Fitting a helical minibinder to phenylalanine-tRNA ligase

The chemical problem at this site on the phenylalanine-tRNA ligase beta subunit, from a Verrucomicrobiota bacterium, is that oily and acidic side chains sit side by side. A binder must cover the former without stranding the latter away from water, on a surface formed by a strand, a loop and a neighboring helix.

Target: MAVLKQTSPTQVPAAPKESPATFREVGKFPAISRDIAMIVAEDLTHERIWDVIWHPTEPLLERVDFFDLFAGTEIREGKKSLAYRLTYRDRSRTLTSEEVNAAHAKIRERLRSDLCAELRE

Starting binder, 68 residues in two helices: QYVYSKEEIIEEFILAIKRFLKRKARKYEKIYKKGELTEEKIAELIKSIILFLAYLLEHFYNQFIKPQ

Here is the predicted structure of the unmutated complex.
Amino acid sequence: MAVLKQTSPTQVPAAPKESPATFREVGKFPAISRDIAMIVAEDLTHERIWDVIWHPTEPLLERVDFFDLFAGTEIREGKKSLAYRLTYRDRSRTLTSEEVNAAHAKIRERLRSDLCAELRE
Amino acid sequence: QYVYSKEEIIEEFILAIKRFLKRKARKYEKIYKKGELTEEKIAELIKSIILFLAYLLEHFYNQFIKPQ
């Protein structure tokens, strides 16, 4: 069973880096976020998309946020537009854009190939 | 990959709703100010909200009830 933990206090002095979960909201190293906007079949479930994003797990991927959906007439009939924000971080170092882009590209390709997602730029 | 506490799951759920609604409010305010807000656009917004909430509830309910 993974450890369930409360949020950290907002004014905690610097602490040893032995319990990253204790400082989830206050990371020592910057995160880099990349969004995915895609058009998918209207009946495609969130669970299916979530599983493709996370499996196989990219080591740099820290969190995924589903933050927008549009199902309007501007999208082709039978389709919907979804937006996910992928946040990349390593607890021990600052990431380069190049390595984040590489990890992100793997996830984008998996979405395209496994789910037939139409990815936007 | 983190495992969230129940408090963190609730906080993430609330923040997700706030962020989504804020984005939609901004978008539809612009449409309204341009004089382009039709009944069709309002119906699209309602549908988008319903579908987004259904997706969000599925995601966070599973995290709230099931072990990670």

All structures and outcomes here are computed, with none checked by experiment. Each mutant edits the binder and is compared with the working design, the best one so far.

Mutant 1. Do F to L at position 52 and E to K at position 58 strengthen predicted binding? Result: No, it weakens sharply. Binder F52, in the second helix, lies across target F66 through L69, while binder E58 sits near the like-charged target E47. The mutant cannot be placed reliably, so any benefit from reversing that charge is hidden.

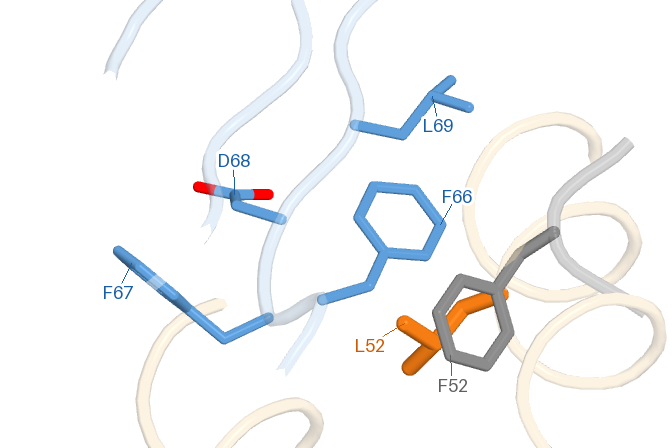
F to L at position 52 beside target F66 through L69, with old side chains gray, new ones orange and target residues blue. Each close-up shows one of several predicted models, with close polar atoms joined by dashes; the text goes by what most predictions agree on, which may be fewer bonds.

Mutant 2. Is F to L at position 52 alone better, worse or equivalent? Result: A worse predicted binder. Again no dependable pose emerges. Leucine is also hydrophobic, but probably cannot replace a broad ring spanning four target residues.

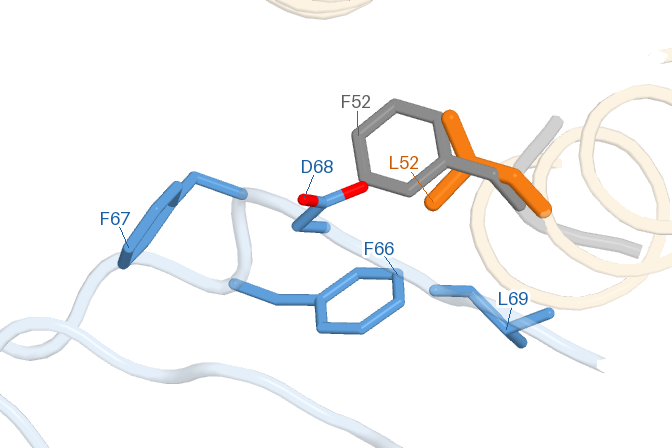
F to L at position 52, with target F66, F67, D68 and L69.

Mutant 3. Is R to N at position 23 bad news? Result: No, predicted binding holds about level. The first-helix arginine touches target F67 and pairs with D68, whereas asparagine makes no lasting contact. Escaping the target's positive R85 may offset the loss.

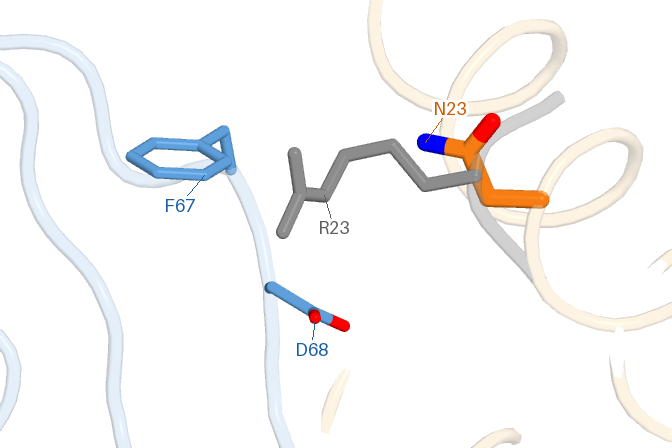
R to N at position 23, with target F67 and D68.

Mutant 4. Should we expect L to I at position 51 to boost binding? Result: Yes, a large boost is predicted. Both isomers rest on target L69, but the binder moves. Its Y4 gains a hydrogen bond to target R63, its Y55 reaches target L69, and its R23 leaves target R85, while a few packing contacts go. Isoleucine branches closer to the backbone, which may favor this seating. The edit enters the working design.

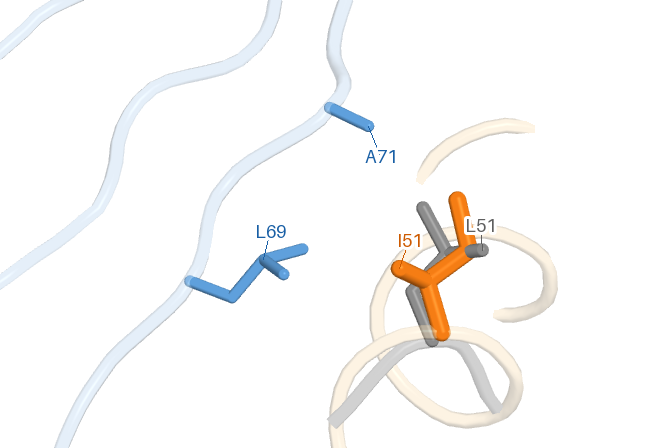
L to I at position 51, with target L69 and A71.

Mutant 5. Do Q to L at position 1 and H to D at position 59 tighten modelled binding? Result: No, it falls steeply, and the pose becomes uncertain. Binder Q1 has no stable contact, but H59 nestles against target H46, W50, D65 and F66 and hydrogen-bonds to the V64 backbone. Replacing that ring with an acid near D65 is the likelier cause.

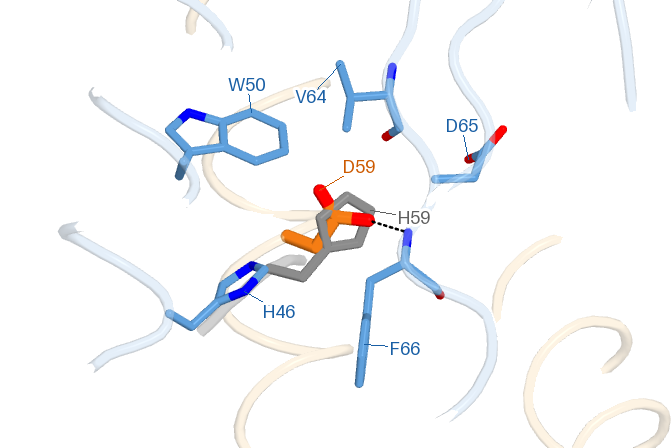
H to D at position 59, with target H46, W50, V64, D65 and F66.

Mutant 6. How do Y to Q at position 2 and K to Y at position 24 rate? Result: A worse predicted binder. Neither residue at position 2 engages the target. Binder K24 forms a salt bridge with target D68 and a hydrogen bond to the L69 backbone, while tyrosine only grazes L69 through A71. The missing charge plausibly matters.

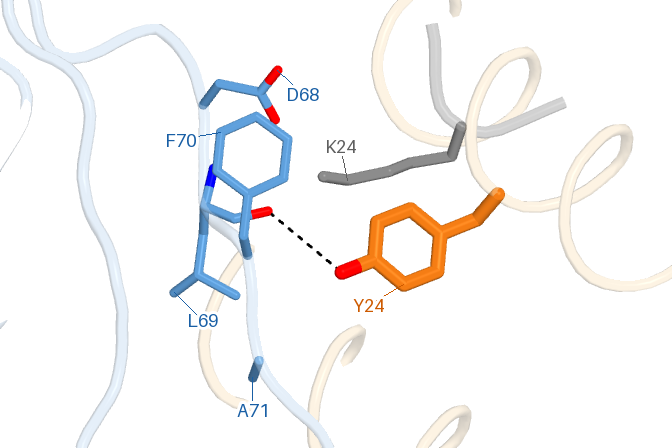
K to Y at position 24, with target D68 through A71.

Mutant 7. Do S to N at position 48 and Y to I at position 55 spell trouble? Result: No, predicted binding rises. Asparagine keeps serine's hydrogen bond to the target A71 backbone and adds packing against L69 through A71. Isoleucine gives up tyrosine's hydrogen bonds and wide reach, touching just target H46 and F66, while binder L56 now meets F66 too. The fit may be snugger, though neither edit can be credited alone. Both are kept.

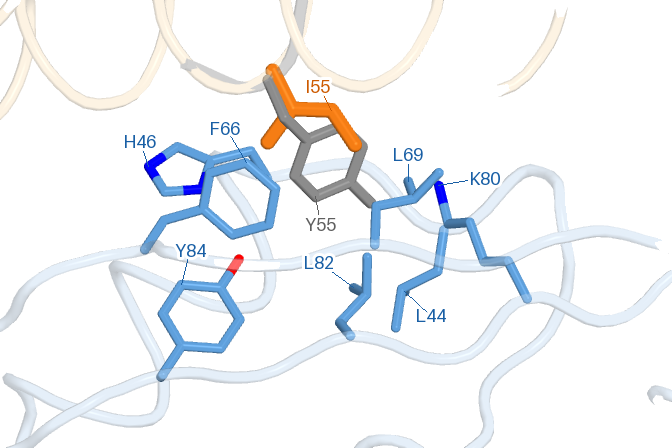
Y to I at position 55, with target residues including H46, F66, L69 and K80.

Mutant 8. Is a boost likely from Q to Y at position 1 and Y to S at position 2? Result: No, expect little change. Binder Q1 only brushes target R91, and neither replacement holds a contact, so this tip seems to contribute little.

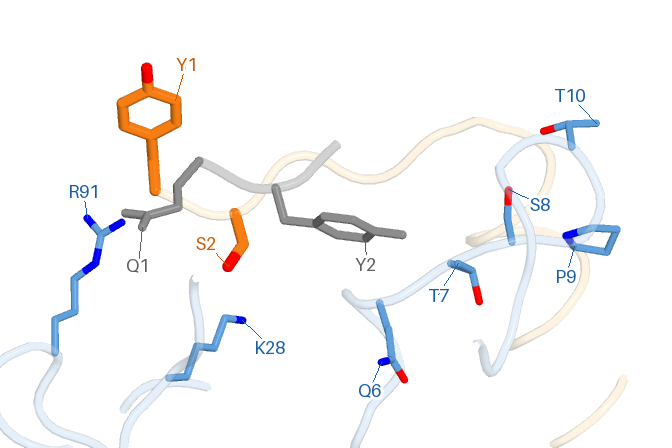
Q to Y at position 1 and Y to S at position 2, with target Q6 through T10, K28 and R91.

Mutant 9. Do N to Q at position 48 and F to L at position 64 bring stronger predicted binding? Result: No, it is much weaker. Glutamine keeps asparagine's contacts, and position 64 loses only a faint touch on target R63. The binder shifts, however, with its E44 leaving target F70 and its L56 leaving target F66. The edited residues' own contacts do not explain so large a drop.

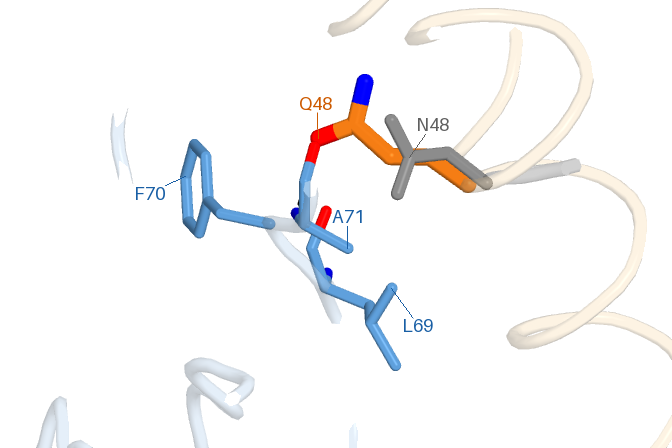
N to Q at position 48, with target L69, F70 and A71.

Mutant 10. Where do K to M at position 24 and K to I at position 27 leave the design? Result: A far worse predicted binder. These first-helix lysines pair with target D68 and E74, respectively. Methionine instead leans on target A71, isoleucine scarcely reaches it, and the pose moves. Oily contacts seem a poor trade for two salt bridges.

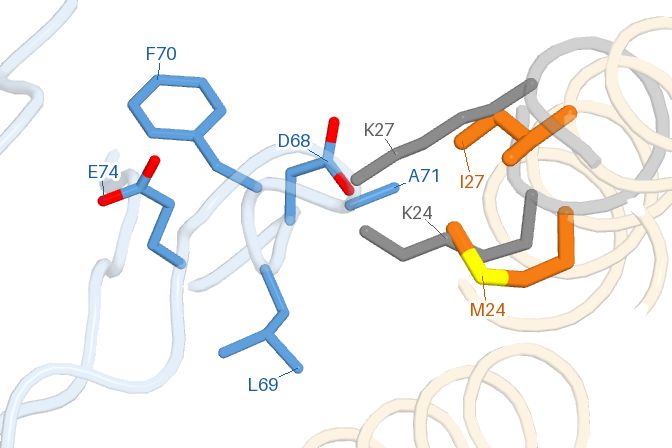
K to M at position 24 and K to I at position 27, with target D68 through A71 and E74.

Mutant 11. Are L to F at position 56 and N to M at position 62 bad news? Result: No, the prediction is roughly neutral. Position 56 stays on target F66. Methionine exchanges asparagine's hydrogen bond to target H46 for packing on E47, retaining W50. The pose shifts, and gains and losses may cancel.

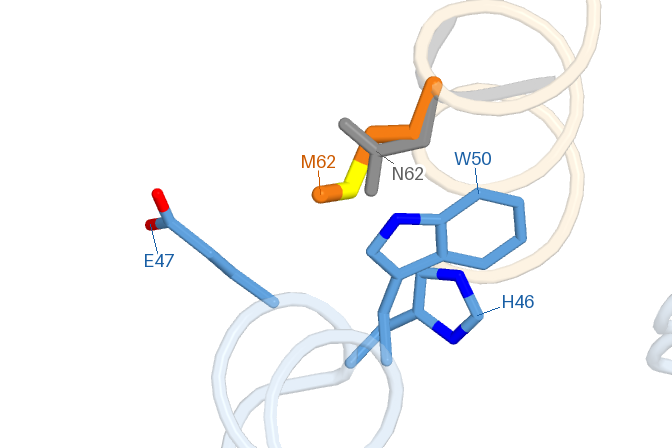
N to M at position 62, with target H46, E47 and W50.

Mutant 12. Should K to Y at position 27 lift modelled binding? Result: No, expect about the same. Tyrosine replaces the salt bridge to target E74 with a hydrogen bond and lies against F70. Binder K41 now pairs with that acid, perhaps compensating.

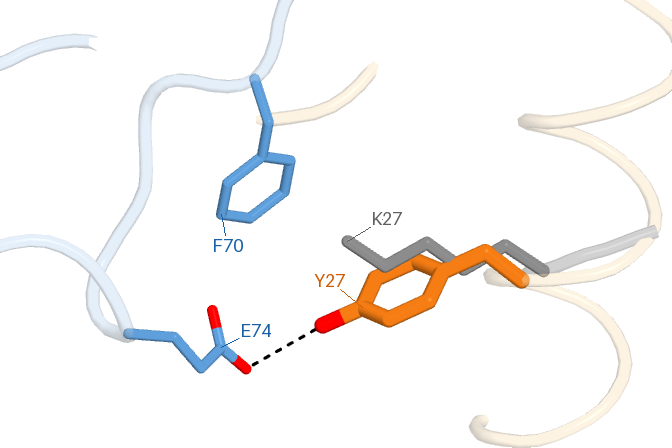
K to Y at position 27, with target F70 and E74.

Mutant 13. Do E to R at position 44 and E to A at position 58 improve predicted binding? Result: No, it drops heavily. Binder E44 fits against target F70 and G72 and hydrogen-bonds to the T73 backbone, whereas arginine only rests on T73. Position 58 still touches target H46, but the binder moves. The lost grip on the loop is a plausible, unisolated cause.

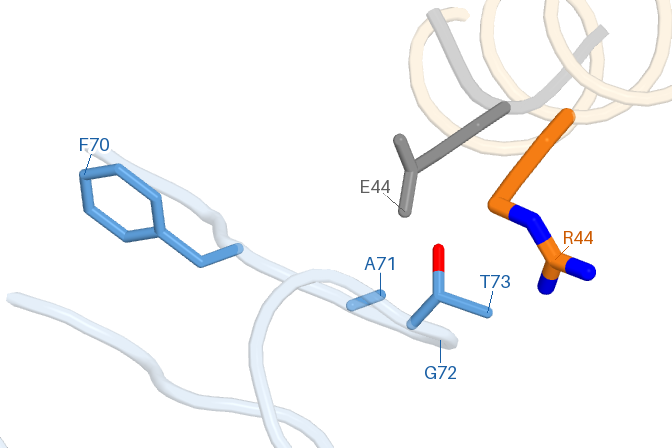
E to R at position 44, with target F70 through T73.

Mutant 14. Are E to F at position 29 and N to L at position 62 better, worse or equivalent? Result: A better predicted binder. Position 29 stays off the interface. Leucine packs against target E47 and W50, and binder H59 takes over asparagine's hydrogen bond to target H46. An oily side chain suits the tryptophan ring, though F29 could help indirectly. Both edits carry forward.

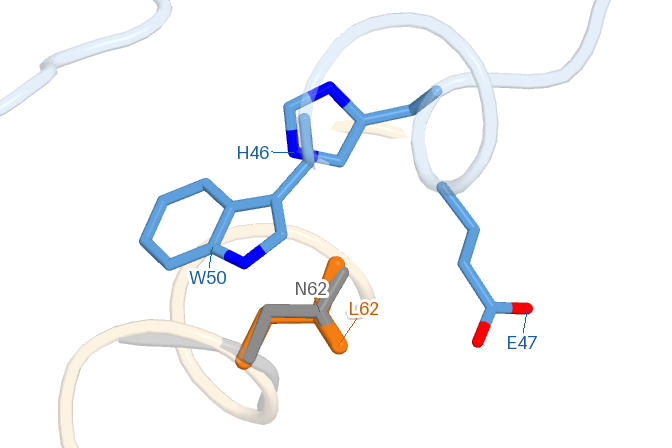
N to L at position 62, with target H46, E47 and W50.

Mutant 15. Do L to W at position 56 and L to M at position 62 hurt? Result: Yes, predicted binding suffers. Both positions keep their partners, but binder H59 loses target W50 and its bond to the V64 backbone. The bulky tryptophan may be crowding it.

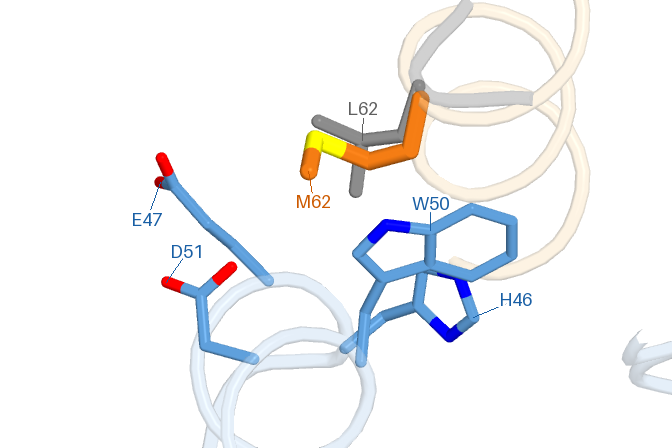
L to M at position 62, with target H46, E47, W50 and D51.

Mutant 16. Can we expect a boost from K to R at position 24? Result: No, little change is predicted. Arginine preserves both the salt bridge to target D68 and the bond to the L69 backbone, suggesting that either positive side chain serves.

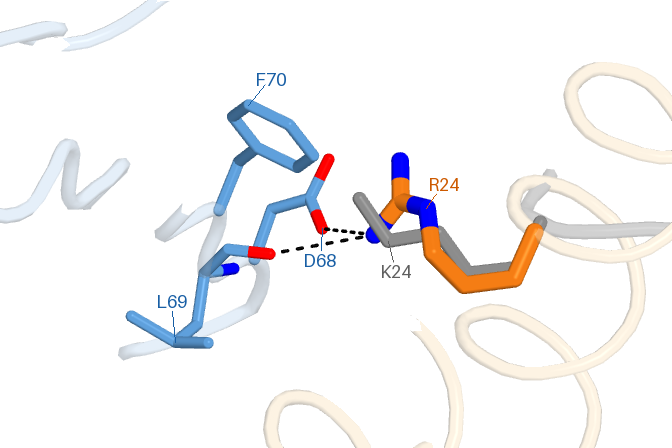
K to R at position 24, with target D68, L69 and F70.

Mutant 17. Do L to M at position 56 and L to F at position 62 strengthen modelled binding? Result: No, it weakens. Methionine stays on target F66, and phenylalanine adds target H46 to E47 and W50. Yet binder H59 slips off target F66, and binder R23 stops packing on target F67. Extra contact in one place may disturb the fit elsewhere.

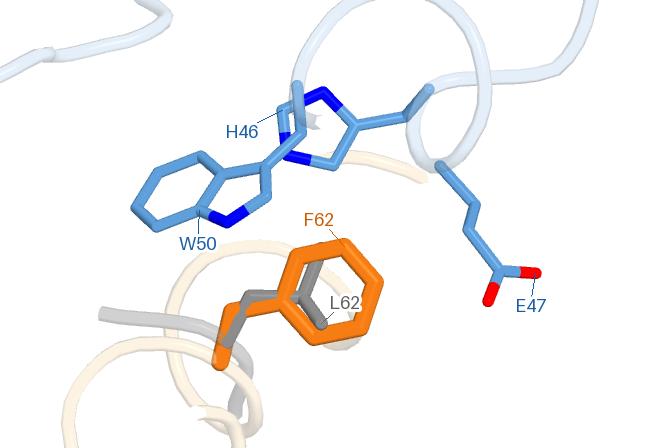
L to F at position 62, with target H46, E47 and W50.

The best design is mutant 14, which holds F29, N48, I51, I55 and L62. It has a confidently modelled interface and is predicted to bind far better than the start.

Final binder: QYVYSKEEIIEEFILAIKRFLKRKARKYFKIYKKGELTEEKIAELIKNIIIFLAILLEHFYLQFIKPQ

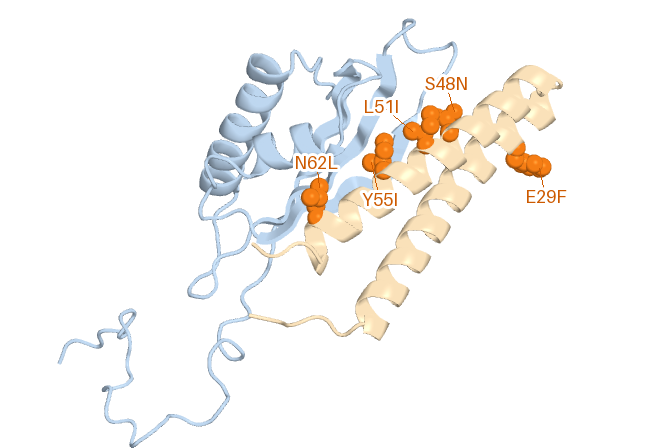
The final complex, with the target pale blue, the binder pale orange and side chains changed from the start as orange spheres.

For this target, the predictions favor a hydrophobic core on the binder's second helix: an aromatic F52 across target F66 through L69, I51 against target L69, and compact I55 and L56 on target F66. Beside the target helix, they favor binder H59 and a leucine at position 62 against target W50. At the target loop, binder E44 and N48 supply backbone hydrogen bonds. The first helix is best left with lysine or arginine at position 24 for target D68, and a salt bridge or hydrogen bond from position 27 to target E74.

The clearest edit to avoid is shrinking binder F52 to leucine. Evidence from paired edits also argues against an acid at position 59, an uncharged residue at 24, arginine at 44, glutamine at 48, and enlarging 56 and 62 together.